Side-chain requirements for a nanobody against D,D-heptose 1,7-bisphosphate phosphatase

A surface that mixes carboxylates, nonpolar side chains and an exposed strand edge poses a chemical problem, because a binder must cover the hydrophobic groups while replacing the water that it strips from the polar ones. Such a site on D,D-heptose 1,7-bisphosphate phosphatase was explored by editing a nanobody, each round starting from the best variant so far, the working design. All structures and all effects of the edits were predicted by computation, and none was measured.

Target sequence: MKQKAIFLDRDGTLNIDHGYVHQIDDFEFIEGVIPTLRKLKQMGYLLVLVTNQSGIARGYFTEDQFLQLTEWFDWSLAEQGIDFDGLYYCPHHPDGIGEYKEDCDCRKPKAGMFIQAINDLNIDPTKSIMVGDKLEDLLAAENAGVKTKILVKTGKPVTDEGIKKADFVLDSLVDLPKML

Starting nanobody: QVQLQESGGGLVQAGGSLRLSCAASGSSSSILLSGWYRQAPGKEREFVAGIIRGFITEYADSVKGRFTISRDNAKNTVYLQMNSLKPEDTAVYYCAVENSPSILKNRYAEKFMNYWGQGTQVTVSS

Structure prediction before any mutation:
């Protein structure tokens, strides 16, 4: 049986977007997100993180530093009874450095991370939701066939284009369970 | 395409040590996740140890404290140091890798590994 999922951006959706967040001391969950994630899991959704990490490609931090933060993130949520089902990241950028200089298929608004997750986790995109703070999040989800695209106001300033593309605009991820 | 070559297998007495190597070649992408698996005669292949890049490690309960996985990122080579070997460790040992930038709940499940080596025999005599 195919699974339903909440696809989630990281910066500006789960945590405060301080810019190129790669250290535990700089990682701050947005108020109410942790109990919200628990409730979404209780409602039967897989939780799937899909994040562009162009700071790796730009050389602002290393892939090892990102992975170290990600292990802490996973452990921190597990201590709270929340088990993420997958985390997908794009370390590439066309203007990147070395091995990360690439116009890849995984960087949003392209759908590569979503398609990989759909295949890996047997997800039905027509029963799934994307929550992000930018137009590129919604476009990537649409390109992957994800039914419901939600824009949150907790990250980058919302744009008219983002509002038009979104099925719903919420003040925060915290408001999502009320709609389900 | 990634090609994997295991080496370091052989015959050893119980209590002894072996070091397995898995060298990767032919890839333009960095290898993210590497694992060692083993298959004893008449049994299903099982996870032994895994490593993400060079520092995030995971071990099967049966080998914790005896085996150590490590990686030389510059050489694209993964090692399995096997100490205090027991006859129960006798198996064909396989390395496998995944090079997609993703981390999954069951990250070492065989279905997620993109490339597999041919295997190297480890035999532990009593």
């Amino acid at each position: 049986m195919k699974q339903k999922a909440i696809f989630l951006d990281r910066d500006g959706t789960l945590n405060i977007d301080h810019g190129y967040v790669h250290q535990i001391d700089d990682f701050e969950f947005i108020e109410g997100v942790i109990p919200t994630l628990r409730k979404l899991k209780q409602m039967g959704y897989l939780l799937v993180l899909v994040t562009n990490q162009s700071g790796i490609a730009r050389g602002y931090f290393t892939e090892d530093q990102f992975l170290q933060l990600t292990e802490w993130f996973d452990w921190s949520l597990a201590e709270q009874g929340i088990d993420f089902d997958g985390l997908y990241y794009c370390p590439h950028h066309p203007d990147g450095i070395g091995e990360y200089k690439e116009d890849c298929d995984c960087r949003k608004p392209k759908a590569g991370m979503f398609i990989q997750a759909i295949n890996d986790l047997n997800i039905d995109p027509t029963k799934s939701i994307m929550v992000g703070d930018k137009l590129e999040d919604l476009l990537a989800a649409e390109n992957a066939g994800v039914k419901t695209k939600i824009l949150v106001k907790t990250g980058k300033p919302v744009t008219d284009e983002g509002i038009k593309k979104a099925d719903f605009v919420l003040d925060s991820l915290v408001d999502l369970p009320k709609m389900l | 395409q990634v090609q994997l070559q295991e080496s370091g297998g052989g015959l050893v007495q119980a209590g002894g040590s072996l070091r397995l190597s898995c060298a990767a070649s032919g890839s333009s992408s960095s290898i993210l996740l590497s694992g060692w698996y083993r298959q004893a005669p008449g049994k299903e292949r099982e996870f032994v140890a895994g490593i993400i890049r060079g520092f995030i490690t995971e071990y099967a309960d049966s080998v914790k404290g005896r085996f150590t996985i490590s990686r030389d990122n510059a050489k694209n080579t993964v090692y399995l140091q096997m100490n205090s070997l027991k006859p129960e460790d006798t198996a064909v040992y396989y390395c496998a890798v995944e090079n997609s930038p993703s981390i999954l709940k069951n990250r070492y499940a065989e279905k997620f590994m993109n490339y597999w080596g041919q295997g190297t025999q480890v035999t532990v005599s009593s």

Residues were numbered sequentially along each chain, without an antibody numbering scheme. In the starting model, CDR3 residues Pro101, Ile103 and Lys105 formed backbone hydrogen bonds with target Tyr89, Leu87 and Asp85, respectively. CDR2 lay against the target helix running from Glu63 through Glu71.

The first round tested I103V, which ranked far worse than the starting design. Binder Ile103 had rested against target Leu67 as well as pairing with the strand. Valine, one carbon smaller, may have filled this space poorly, but the variant could not be placed reliably, so its contacts were unknown.

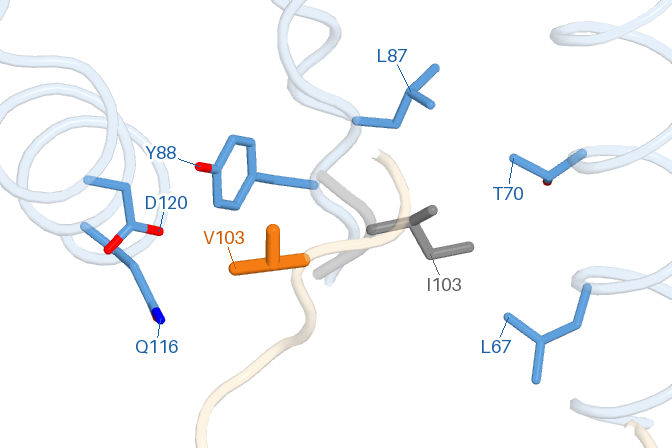
I103V near target Leu67 and Leu87, with the old side chain in gray, the new one in orange and target residues in blue. These views use one predicted model apiece and draw its polar contacts as dashes; the text counts only contacts that most of the models share.

In round two, P101H came out ahead in the prediction and entered the working design. Histidine kept proline's backbone bond to target Tyr89 and its packing against Tyr89 and Pro91, while binder Ile56 and Ile103 lost contact with target Leu67. An aromatic ring may have suited these neighbors, although the contacts did not explain the gain.

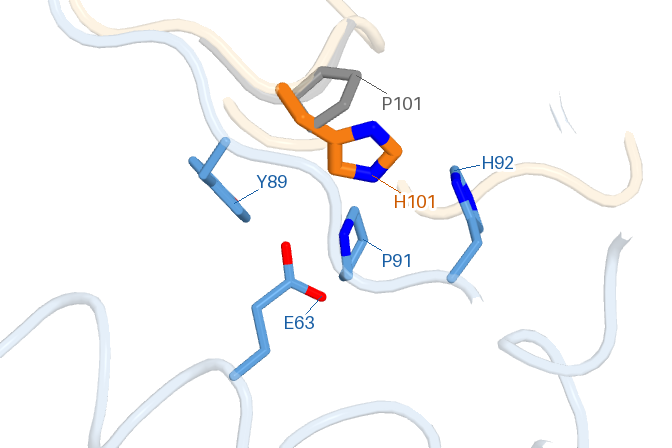
P101H beside target Glu63, Tyr89 and Pro91.

R53I, in round three, was predicted to bind far worse. Binder Arg53 had formed salt bridges with target Glu63 and Asp64 and touched Leu67. Isoleucine still reached these residues but offered no charge, which suggested that packing could not replace ion pairing on this acidic helix.

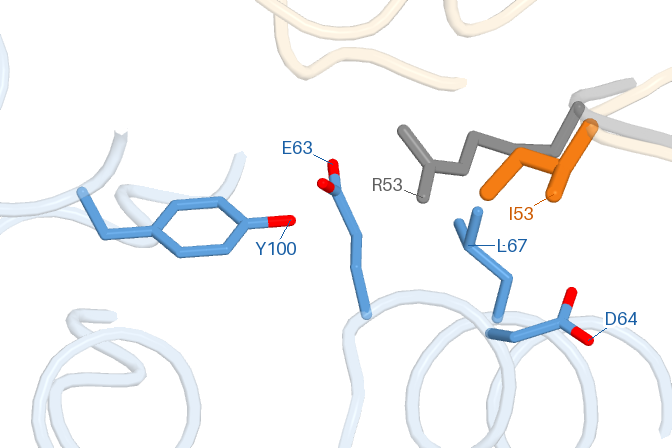
R53I facing target Glu63, Asp64 and Leu67.

Round four combined H101R+I103N, and the pair ranked worse. Binder Arg101 gained a salt bridge to target Glu63, and binder Asn103 hydrogen-bonded to the backbone of target Asp85 and Leu87, but neither kept its backbone-to-backbone bond. Binder Leu104 took over the pairing with target Leu87, and binder Ser100 and Ser102 lost hydrogen bonds to target Gln116. The loop appeared to have shifted along the strand, at a cost that could not be assigned to either edit alone.

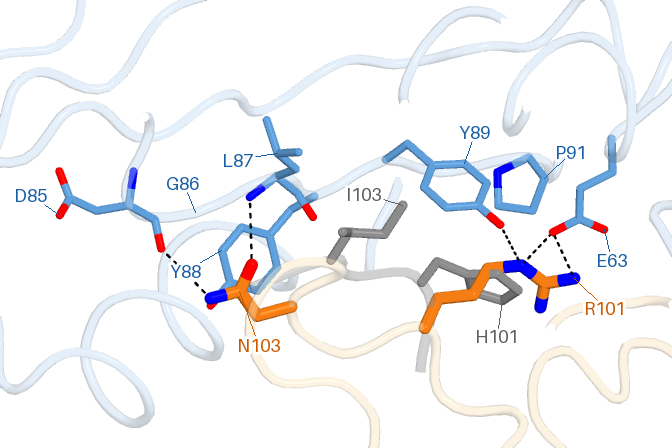
H101R+I103N with target Glu63, Asp85, Leu87 and Tyr89.

L104M, in round five, left the ranking essentially unchanged and was not retained. Binder Leu104 had lain against target Tyr88 and Asp120, whereas methionine kept only Tyr88. Contact with the aspartate therefore seemed to matter little at this position.

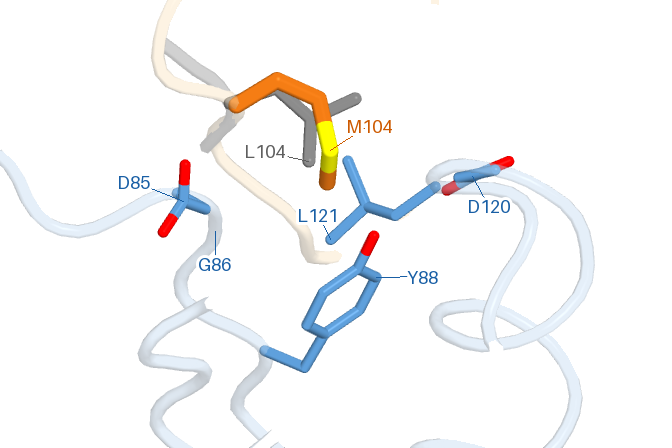
L104M near target Tyr88 and Asp120.

The predicted effect of S102W+L104M in round six was strongly negative. Binder Trp102 still met target Tyr88, but the hydrogen bonds from binder positions 100 and 102 to target Gln116 disappeared, and Met104 only grazed the target. Since L104M alone had been neutral, the bulky tryptophan probably displaced the loop, alone or together with methionine.

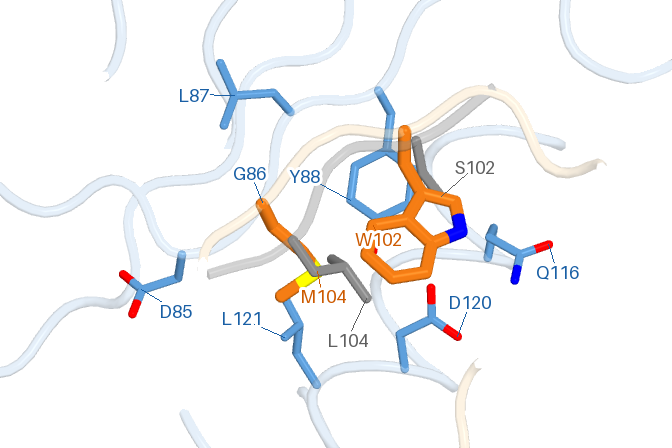
S102W+L104M with target Tyr88, Gln116 and Asp120.

Round seven repeated I103V, now alongside His101, and it came out far behind. Valine preserved the backbone bond to target Leu87 and touched Thr70. Elsewhere, binder Leu32 and Arg53 lost contact with target Leu67, and Arg53 gained a salt bridge to target Glu99. The shorter side chain may thus have altered how the whole nanobody was seated.

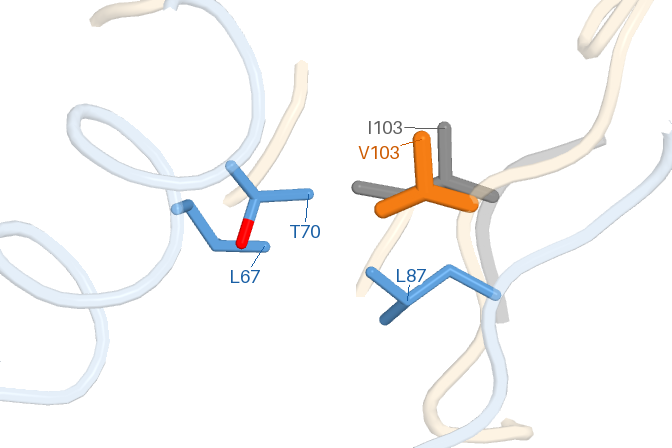
I103V among target Leu67, Thr70 and Leu87.

With I56N, round eight gave a variant predicted to bind worse. Binder Ile56 had leaned on target Glu71, which asparagine scarcely reached. A new contact between binder Phe55 and target Leu67 apparently did not make up for the nonpolar surface removed.

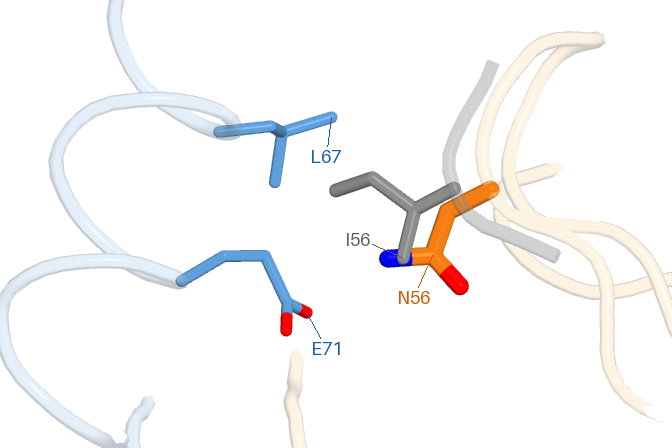
I56N beside target Leu67 and Glu71.

In round nine, I56K+H101G ranked far worse. The edits removed the isoleucine next to target Glu71 and the ring covering target Tyr89 and Pro91, and no dependable binding mode emerged. Lost packing and glycine's flexibility were plausible causes, but the two edits were not tested separately.

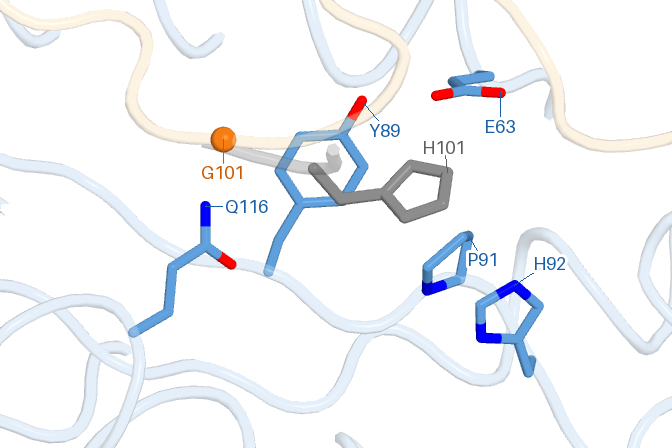
H101G, with the variant overlaid on the earlier design's pose, near target Tyr89 and Pro91.

K105D, in round ten, was predicted to destabilize the complex severely. Binder Lys105 had lain along target Asp83 and paired with the backbone of Asp85. The variant's position was too uncertain to interpret, but repulsion between the new carboxylate and this acidic target loop was a likely explanation.

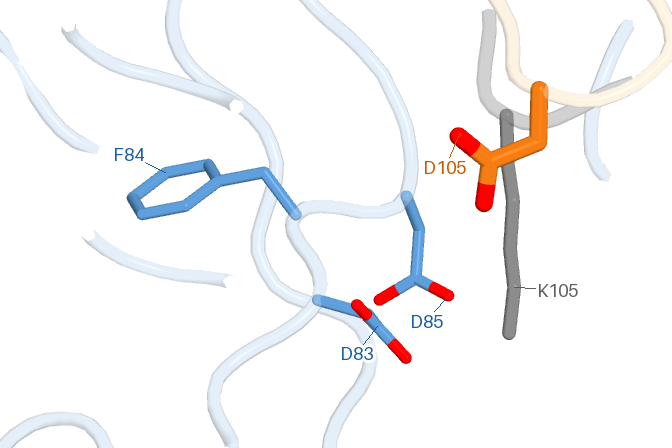
K105D next to target Asp83, Phe84 and Asp85.

Round eleven introduced I103L+L104P, which ranked far better and joined P101H in the working design. Binder Leu103 kept the backbone bond to target Leu87 and now also packed against it, while binder Pro104 only brushed target Tyr88 and Asp120. Binder Ile56 regained target Leu67 and binder His101 formed a hydrogen bond to target Glu63, although the serine bonds to target Gln116 were lost. Leucine may have fitted better and proline may have stiffened the loop, but the credit belonged to the pair.

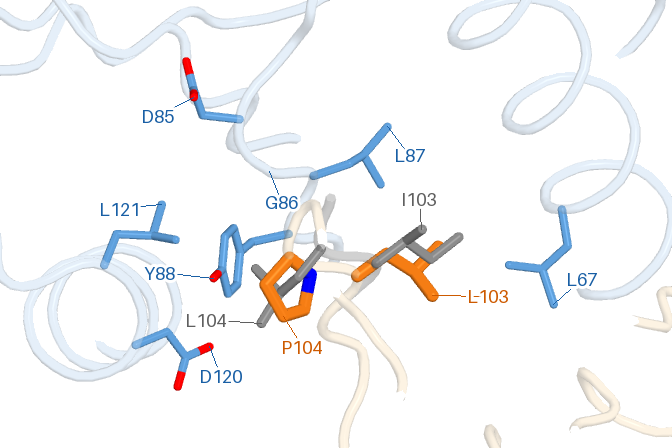
I103L+L104P with target Leu67, Leu87, Tyr88 and Asp120.

S30G made no appreciable difference to the prediction in round twelve, and serine was kept. Glycine gave up the hydrogen bond from binder Ser30 to target Glu99, a bond that perhaps offered little over hydration by water.

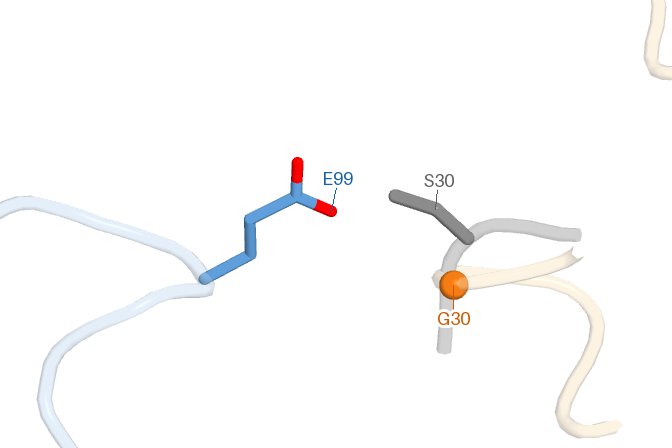
S30G near target Glu99.

In round thirteen, P104Y+K105Y came out far behind. In the working design, binder Lys105 formed salt bridges with target Asp83 and Asp85, despite the nearby positive charge of target Lys41. The tyrosine variant had no reliable placement. Loss of charge, loss of proline's constraint and added bulk could each have contributed.

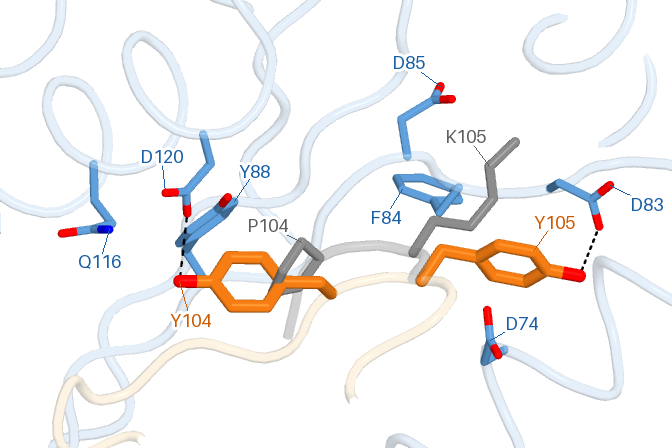
P104Y+K105Y with target Asp83, Asp85 and Tyr88.

I52R+F55A, in round fourteen, had a large negative predicted effect. Binder Ile52 had made only glancing contact with target Leu67 and Glu71, whereas binder Phe55 had covered target Asp64 and Gln68. Removing that ring or accommodating arginine might have disturbed CDR2, but the modelled complex was too uncertain to distinguish these possibilities.

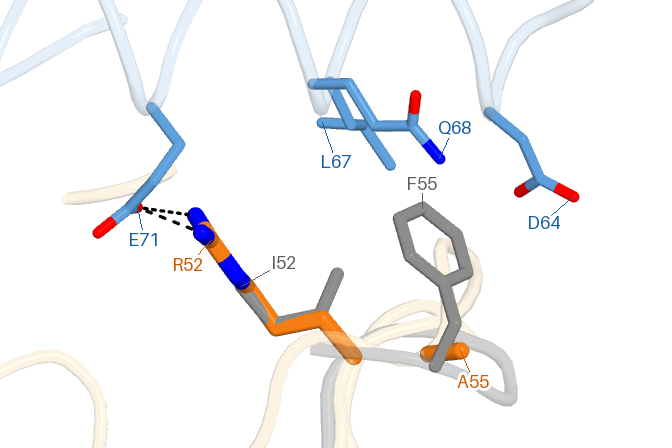
I52R+F55A facing target Asp64, Leu67, Gln68 and Glu71.

Round fifteen tested R53L, which was predicted to bind far worse. Like isoleucine before it, leucine touched target Glu63, Asp64 and Leu67 without arginine's salt bridges, and binder Leu32 also lost target Leu67. The agreement between these nonpolar replacements supported a need for positive charge here.

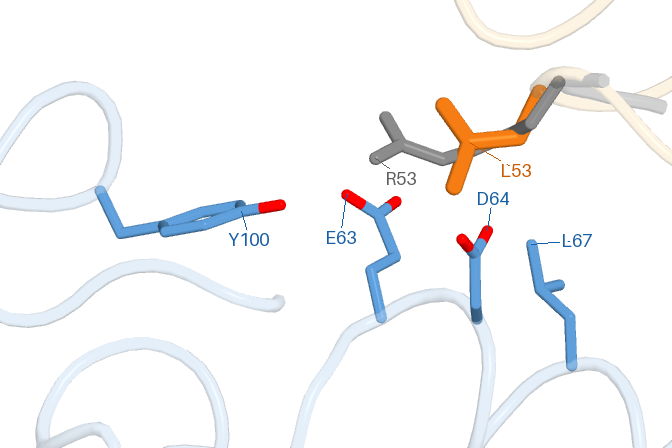
R53L beside target Glu63, Asp64 and Leu67.

In round sixteen, E98R was predicted to stabilize the complex and was retained. Binder Glu98 had made no persistent contact, whereas arginine formed a salt bridge with target Asp120. The complementary charge probably accounted for the gain, which came even though binder Leu103 lost its packing against target Leu87.

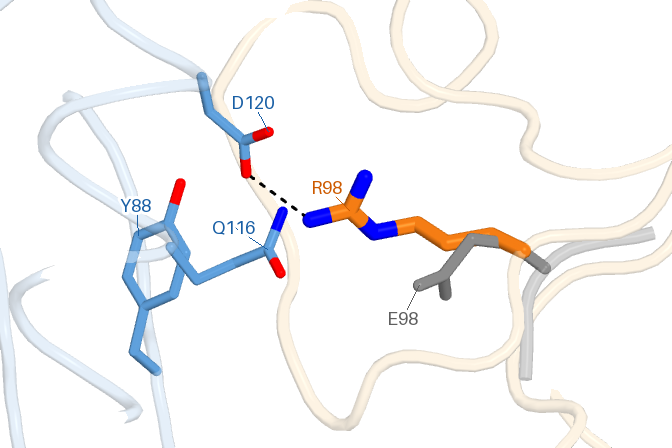
E98R near target Tyr88, Gln116 and Asp120.

The best design overall carried E98R+P101H+I103L+L104P. It ranked far better than the starting nanobody, and its interface was predicted with confidence.

Final sequence: QVQLQESGGGLVQAGGSLRLSCAASGSSSSILLSGWYRQAPGKEREFVAGIIRGFITEYADSVKGRFTISRDNAKNTVYLQMNSLKPEDTAVYYCAVRNSHSLPKNRYAEKFMNYWGQGTQVTVSS

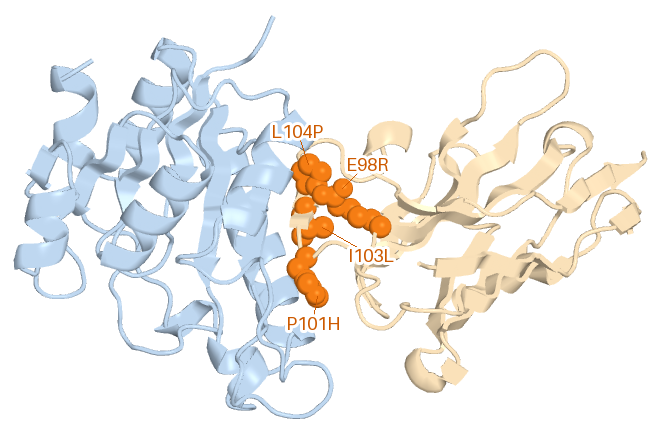
The final complex, with the target in pale blue, the binder in pale orange and the side chains changed from the start as orange spheres.

Taken together, the predictions favored a CDR3 whose backbone paired with target Tyr89, Leu87 and Asp85 through binder positions 101, 103 and 105. The preferred loop had histidine at 101, a small residue such as serine at 102, and leucine followed by proline at 103 and 104. Positive side chains were favored opposite the acidic groups, with binder Arg53 at target Glu63 and Asp64, binder Lys105 at target Asp83 and Asp85, and binder Arg98 at target Asp120. Binder Arg107 also paired with target Glu71 but was never varied. Against the helix, the predictions supported keeping the binder's nonpolar Ile56 and, less certainly, Phe55, while position 30 tolerated glycine. The binder changes they argued against were aliphatic residues at 53, asparagine at 56, added bulk at 102, valine at 103 and a negative charge at 105.